Biochemist: The target is a DUF6961 family protein from an unclassified Novosphingobium: MSPRPILDMQMTENRHLWACALEVERQHGEDASSFALQRANELEALGAFEGARAWRAIHLRIGVLGAGGDCAWQ

The starting nanobody, numbered sequentially along its chain, is: QVQLQESGGGLVQPGGSLRLSCAASGSISSILYSGWYRQTPGNQRELVATIRGSGRTNYADSLKGRFTISRENAENTVYLQMNSLKPEDTAIYYCKYYVLLPGGPVEYYWGQGTQVTVSS

A model of the two together, with the target as the first chain:
């Protein structure tokens, strides 16, 4: 089994998560972070753990977008 | 590879204006954010302004109202309009792009810097 297909799948998911983060920001503005976190928590409570993990990853990426101007760490 | 081209720096009198531009070329899948930082000798680079792929902007609190960041998506170019310039705005200004590359990784790129000098 070649490691390239697994790496390609990881890069594809990363692209999708970034696209989702940008779209959530476009739709929700300053509420984007709380929306993504609430969505993750709702899915976790329902036992939908894969979906919850995806939404936590989206939430983290929204944080990166907001912290891009922070002089503490980038 | 991504390459950045900065322009618009120079010498200006107090109260004057300058517009910086930074164009990104190369293969980019998506721009996550881009923006401007500045640096004086002996100090860290500090935030001036960023604009995200969504269009949302961030500014350093101390510069709010005098500087405006904008973007032209058709040419992957970010601009910094600097008005009411003061001697303390004298610095090297660097653009930064944080991008998603076509292969999937995220990377950041810094420009080479452009000098802005505000002096009577």
């Amino acid at each position: 089994m070649s490691p390239r297909p697994i790496l390609d799948m990881q890069m594809t998911e990363n692209r999708h998560l970034w696209a989702c983060a940008l779209e959530v920001e476009r739709q929700h503005g300053e509420d984007a972070s709380s929306f993504a976190l609430q969505r993750a928590n709702e899915l976790e409570a329902l036992g939908a753990f894969e979906g919850a993990r995806a939404w936590r990853a989206i939430h983290l990426r929204i944080g990166v977008l907001g912290a891009g101007g922070d002089c503490a760490w980038q | 590879q991504v390459q950045l081209q900065e322009s618009g720096g120079g010498l200006v009198q107090p109260g004057g204006s300058l517009r910086l531009s930074c164009a990104a070329s190369g293969s980019i899948s998506s721009i996550l954010y881009s923006g401007w930082y500045r640096q004086t000798p002996g100090n860290q680079r500090e935030l001036v302004a960023t604009i995200r792929g969504s269009g949302r902007t961030n500014y350093a609190d101390s510069l709010k109202g005098r500087f405006t960041i904008s973007r032209e998506n058709a040419e992957n170019t970010v601009y910094l309009q600097m008005n009411s310039l003061k001697p303390e705005d004298t610095a090297i200004y660097y653009c930064k792009y944080y991008v998603l590359l076509p292969g999937g990784p995220v990377e950041y790129y810094w420009g080479q810097g452009t000098q802005v000098t505000v002096s009577s």

Structural biologist: All structures and binding effects here are computed predictions that experiments would have to confirm.

Biochemist: In the first trial, is binding increased, decreased or unchanged by the binder mutations S54T and G103N?

Structural biologist: Decreased, by prediction. Binder S54 originally hydrogen-bonds to target E25, while G103 only grazes the target. The mutant has no reliable pose to explain the loss, and the starting design remains the running best.

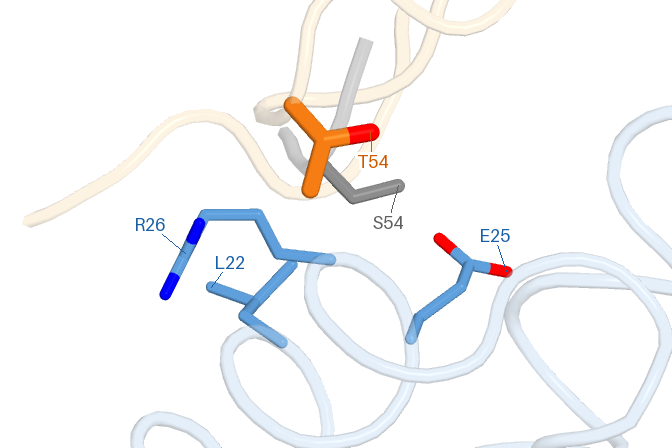
S54T near target L22, E25 and R26, with the old side chain gray, the new one orange and target residues blue. Here and below, any dashes link polar atoms that lie close in one sampled model; only those that persist from model to model count as bonds in the text.

Biochemist: Do L100I and G104N make a better or a worse binder?

Structural biologist: Neither; predicted binding stays comparable. Binder position 100 trades packing on target R15 for W18. Position 104 gives up a backbone hydrogen bond to target N14, but meets M11 and bonds to R15. These exchanges may cancel, and neither mutation is kept.

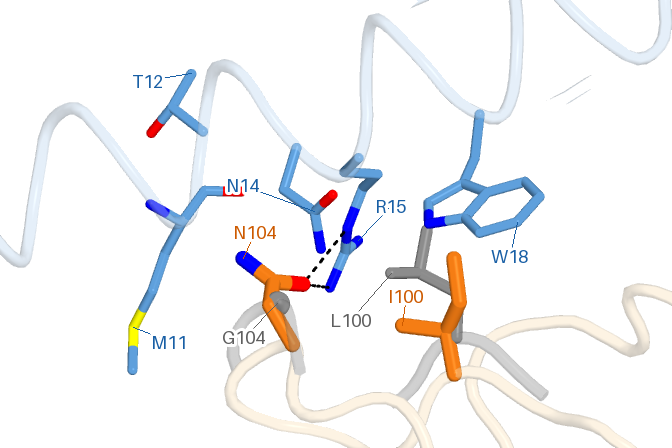
L100I and G104N with target M11, N14, R15 and W18.

Biochemist: What affinity change is expected for Y33Q with G53R?

Structural biologist: A large predicted decrease. Binder Y33 rests on target G68, and binder G53 lies just within reach of target L22 and R26. Arginine might crowd that spot, but the mutant cannot be placed confidently enough to tell.

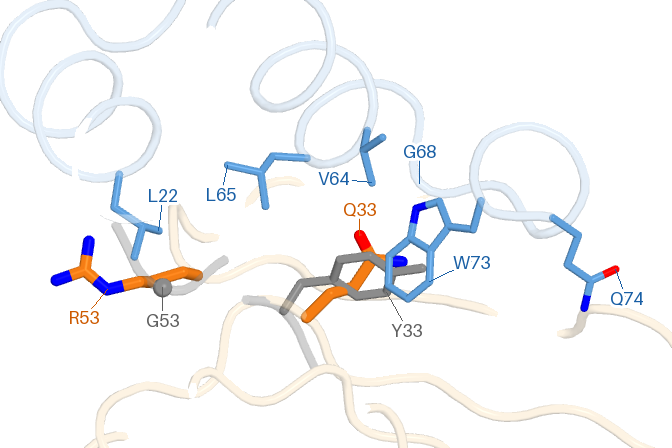
Y33Q and G53R with target L22, V64, L65, G68 and W73.

Biochemist: What would you expect S29Y and G103N to do to binding, if anything?

Structural biologist: Probably strengthen it, so this becomes the running best. In CDR1, Y29 packs against target R15, which serine hardly reached, while binder N103 stays peripheral. Binder Y33 also gains a hydrogen bond to target G68, and the G53 backbone gains one to target R26. An aromatic ring against arginine plausibly helps, though the mutations aren't separated.

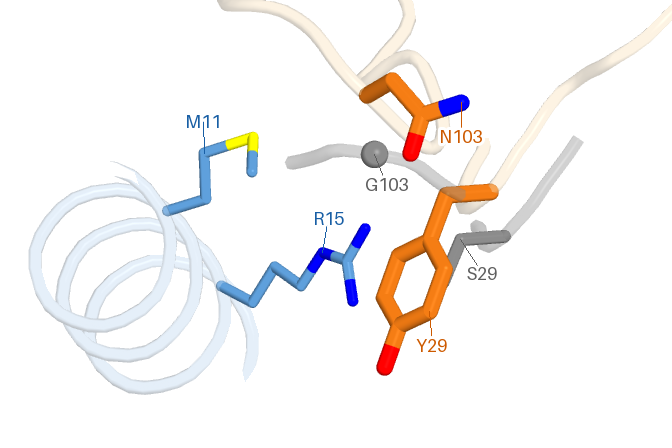
S29Y and G103N with target M11 and R15.

Biochemist: How's binding affected by R52W and Y98R?

Structural biologist: Very negatively, in the prediction. Binder R52 forms a salt bridge with target E25, and binder Y98 lies against target W18 and V64. No dependable pose emerges, but removing a charge pair while putting a charge on a hydrophobic patch could hurt twice.

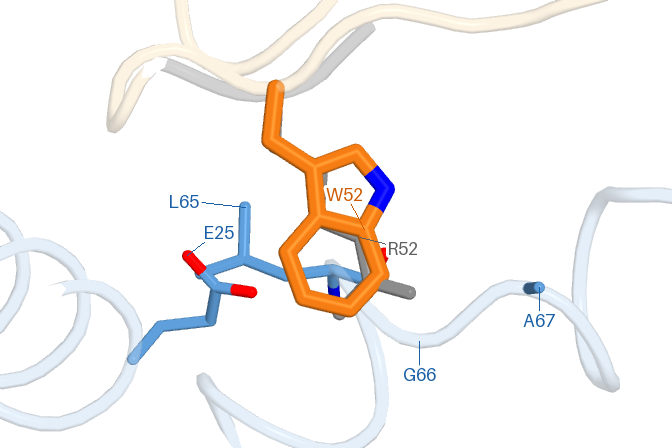
R52W with target E25, L65, G66 and A67.

Biochemist: How would binding shift if the binder took on K96R and L100F?

Structural biologist: It is predicted to weaken. Binder position 96 goes from marginal contact to nothing steady. F100 keeps leucine's target partners, R15 and W18, and adds N14. Elsewhere, however, binder Y33 loses packing on target G69, as does R52 on target E25. The larger ring may nudge the interface out of register.

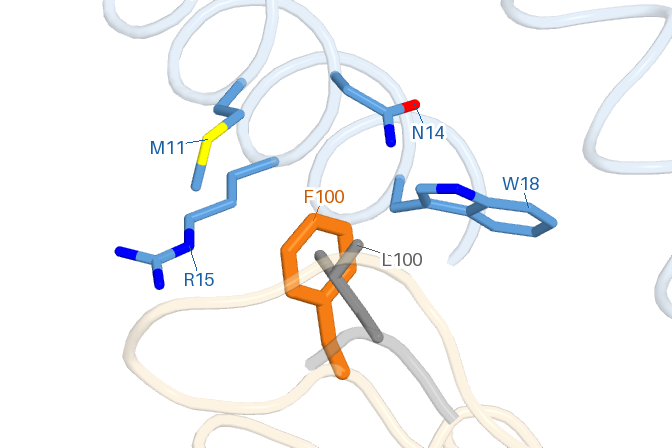
L100F with target M11, N14, R15 and W18.

Biochemist: Classify binding with S54G and K96V as increased, decreased or unchanged.

Structural biologist: Decreased, as modelled. Glycine lacks the hydroxyl that bonded to target E25 and only skims L22, while binder V96 finds no lasting partner. The bond from binder G53 to target R26 goes too, suggesting a loosened CDR2.

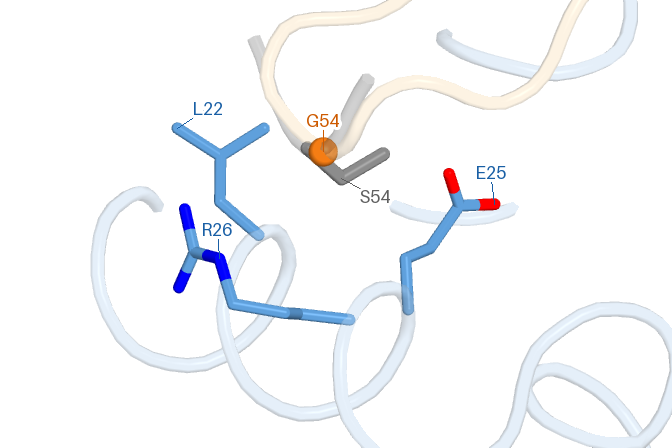
S54G with target L22, E25 and R26.

Biochemist: Is the binder better or worse with Y33Q and S54N?

Structural biologist: Worse, by prediction. Q33 still touches target L65 but loses tyrosine's packing and hydrogen bonds at G68 and G69. N54 keeps a bond to target E25, yet binder G53, R56 and N58 lose their bonds to the target. The new contacts, including N54 with the target's L22 backbone, apparently don't compensate.

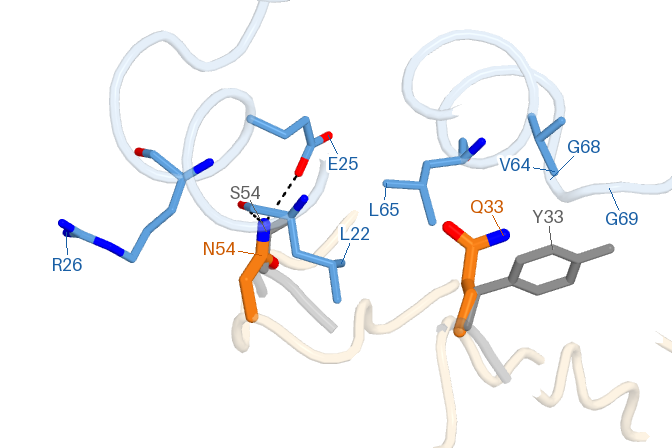
Y33Q and S54N with target L22, E25, R26, L65, G68 and G69.

Biochemist: What is the expected affinity change for G53V plus S54G?

Structural biologist: A large computed decrease. In the running best, these residues hydrogen-bond to target R26 and E25 respectively. The mutant gives no trustworthy pose, so I can only infer that losing the hydroxyl and restricting a flexible glycine position disturb the loop.

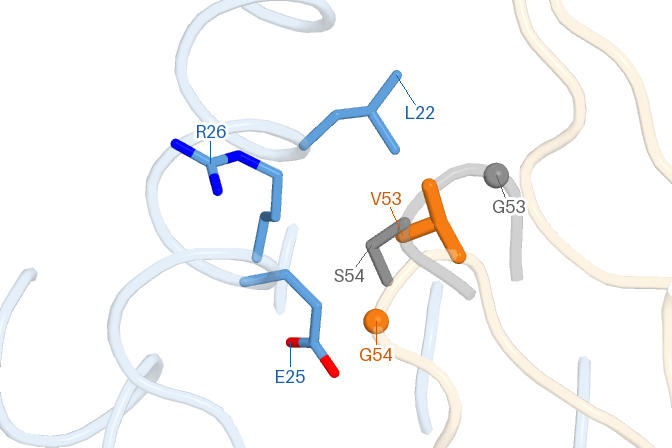
G53V and S54G with target L22, E25 and R26.

Biochemist: What, if anything, should Y33L and R56N do to binding strength?

Structural biologist: Probably nothing, the predictions say. L33 still packs on target L65 and G68, without tyrosine's hydrogen bonds. N56 replaces a salt bridge to target E25 with a bond to its backbone. A new bond from binder K96 to target G68 may help offset the losses. The running best stays.

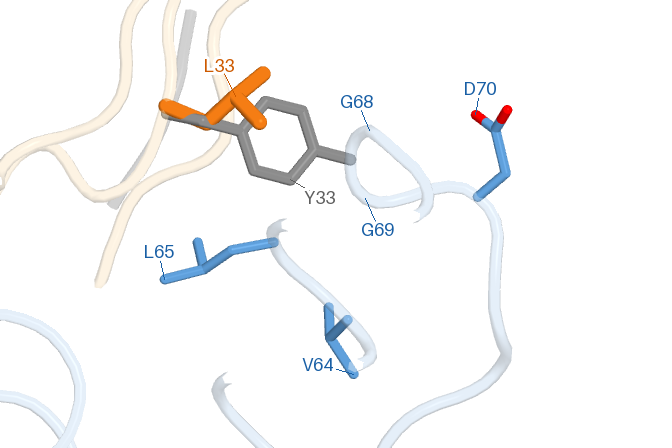
Y33L with target V64, L65, G68, G69 and D70.

Biochemist: How's binding affected by Y98F and V106Q?

Structural biologist: Positively, as modelled, and both carry forward. F98 keeps the packing on target W18 and V64, so the hydroxyl seems dispensable. Q106 lies against target W18 as valine did, and adds hydrogen bonds to N14 and W18. Its amide plausibly suits the polar edge of this hydrophobic patch.

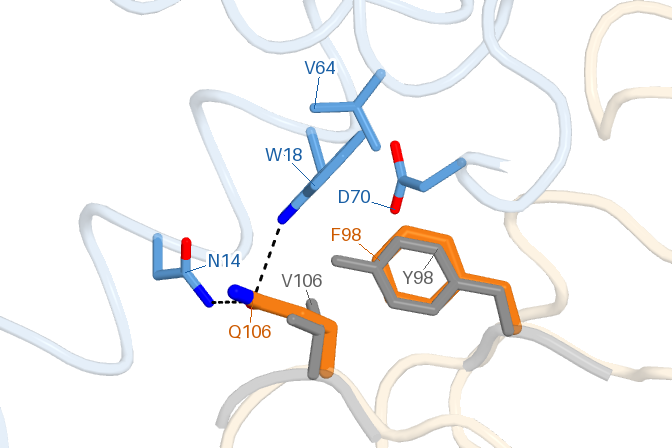
Y98F and V106Q with target N14, W18 and V64.

Biochemist: How would binding shift with Y33K and P102R?

Structural biologist: It is expected to strengthen, giving a new running best. K33 keeps tyrosine's contact with target L65, bonds to that residue's backbone, reaches W73 and forms a salt bridge with D70. That may outweigh the hydrogen bonds lost by binder Y37 and N58. R102 simply retains proline's backbone bond to target R15.

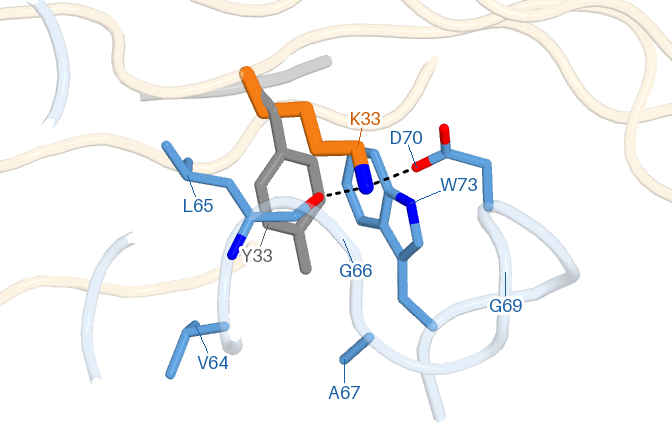
Y33K with target L65, D70 and W73.

Biochemist: Would you class binding with R52S and S54K as increased, decreased or unchanged?

Structural biologist: Decreased, in the prediction. Binder position 52 keeps only a hydrogen bond to target E25, losing the salt bridge and its packing on L65. K54 lies against target L22 and R26 without serine's bond to E25. A looser hold on that glutamate is a likely cause.

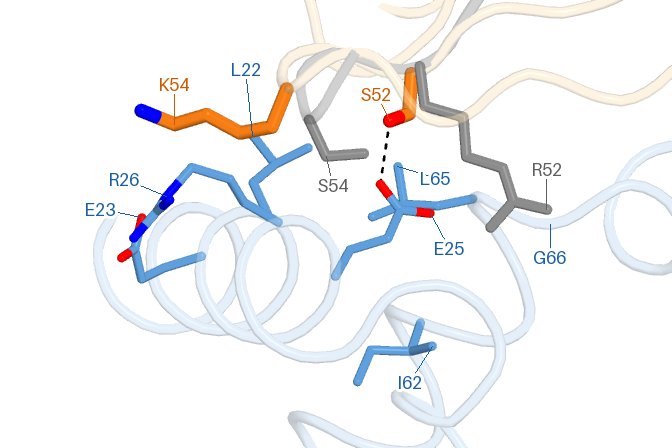
R52S and S54K with target L22, E25, R26 and L65.

Biochemist: Do Y29F and F98S give a better or a worse binder?

Structural biologist: A worse one, as computed. F29 meets target R15 as tyrosine did, but S98 loses the ring's contacts with target W18, V64 and L65. Binder Q106 also loses its hydrogen bonds. Serine probably leaves that hydrophobic patch poorly covered.

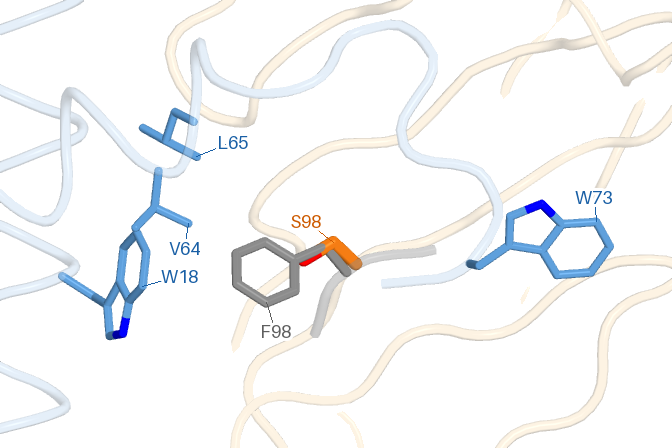
F98S with target W18, V64, L65 and W73.

Biochemist: What affinity change do you expect from R102I and N103G?

Structural biologist: None to speak of is predicted, so neither is kept. I102 preserves the backbone bond to target R15, and position 103 still just brushes target M11. This hints that S29Y and Y33K mattered more than their partner mutations in the earlier gains.

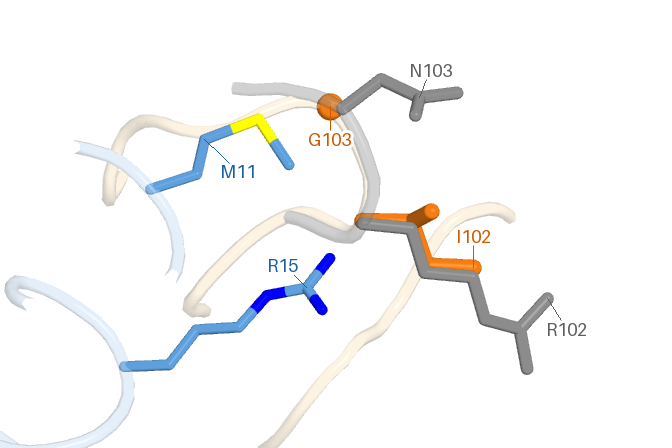
R102I and N103G with target M11 and R15.

Biochemist: Tell me what you expect K33V and F98Y to do to binding.

Structural biologist: Little or nothing, by prediction, and the running best holds. V33 packs on target L65 and G68 but loses the D70 salt bridge, while binder Y98 still covers target W18 and V64. The pose shifts and binder K96 now pairs with D70, perhaps standing in for the missing lysine.

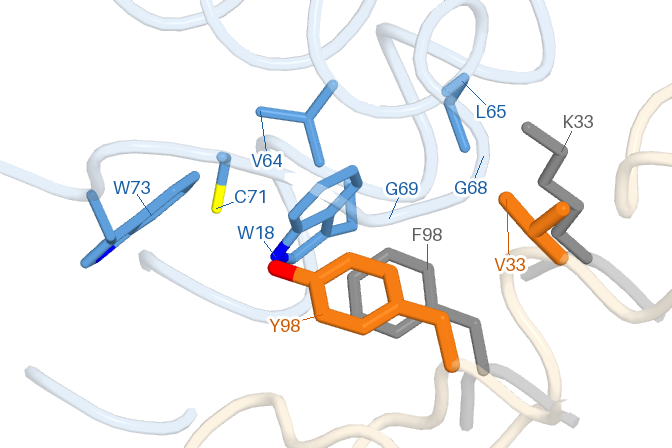
K33V and F98Y with target W18, V64, L65, G68 and G69.

Biochemist: How's binding affected by L32Y and S54G?

Structural biologist: Very negatively, as modelled. Y32 keeps leucine's contact with target W18 and adds L22, but binder G54 loses the bond to target E25. Binder G53 and R56 shed hydrogen bonds, and L100 comes off target W18. The bulky tyrosine may compound the loss of serine.

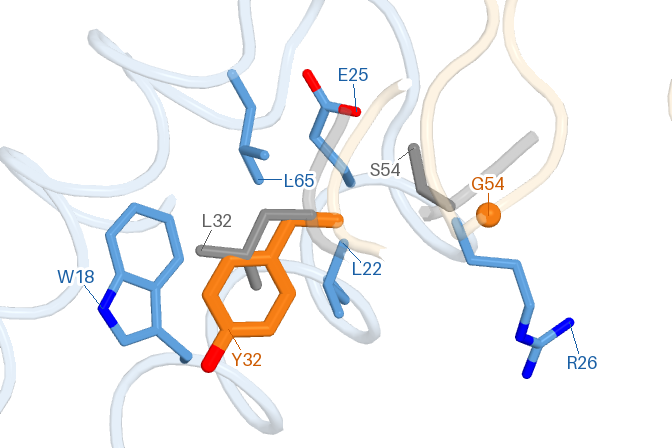
L32Y and S54G with target W18, L22, E25 and R26.

Biochemist: How would binding shift if the binder took on R52E and R102Y?

Structural biologist: The prediction is that it weakens. E52 still touches target L65, but puts a negative charge beside E25, where arginine made a salt bridge. Binder Y102 retains the backbone bond to target R15, so repulsion seems the likelier explanation.

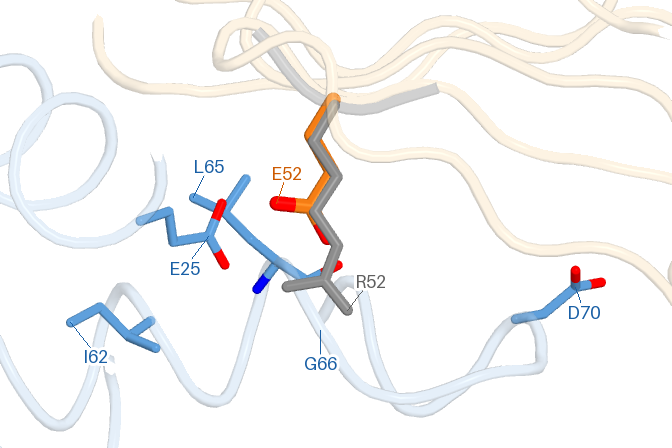
R52E with target E25, I62 and L65.

Biochemist: Which design is best overall?

Structural biologist: The one from trial 12, carrying S29Y, Y33K, Y98F, P102R, G103N and V106Q. It is predicted to bind far better than the start, with a confidently modelled interface.

Its sequence is: QVQLQESGGGLVQPGGSLRLSCAASGSIYSILKSGWYRQTPGNQRELVATIRGSGRTNYADSLKGRFTISRENAENTVYLQMNSLKPEDTAIYYCKYFVLLRNGPQEYYWGQGTQVTVSS

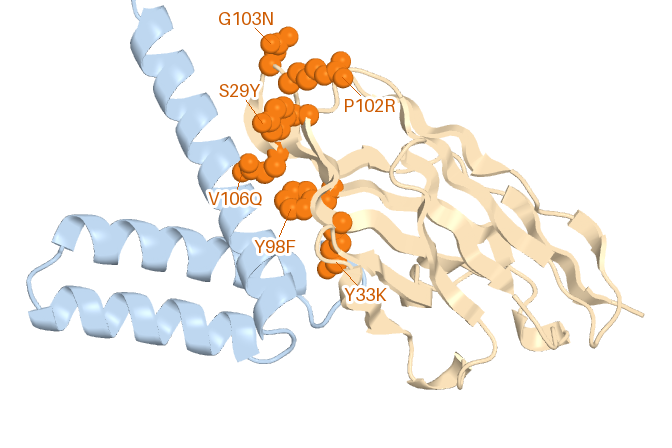
The final complex, with the target pale blue, the binder pale orange and side chains that differ from the start as orange spheres.

Biochemist: So what does this target want from a binder?

Structural biologist: The predictions favor a CDR2 built around target E25, with arginine at 52, glycine at 53 and serine at 54. Binder R56 adds a salt bridge but seems more replaceable. Around target W18, they favor an aromatic ring at binder 98, aliphatic residues at 32 and 100, and a hydrogen-bonding glutamine at 106. An aromatic at binder 29 suits target R15, and lysine at binder 33 suits target L65, D70 and W73. Binder positions 102 and 103 look tolerant.

Because the mutations came in pairs, these preferences are inferences. They argue against an acid at 52, bulk at 32 or 53, glutamine at 33, replacing S54, and a small or charged residue at 98.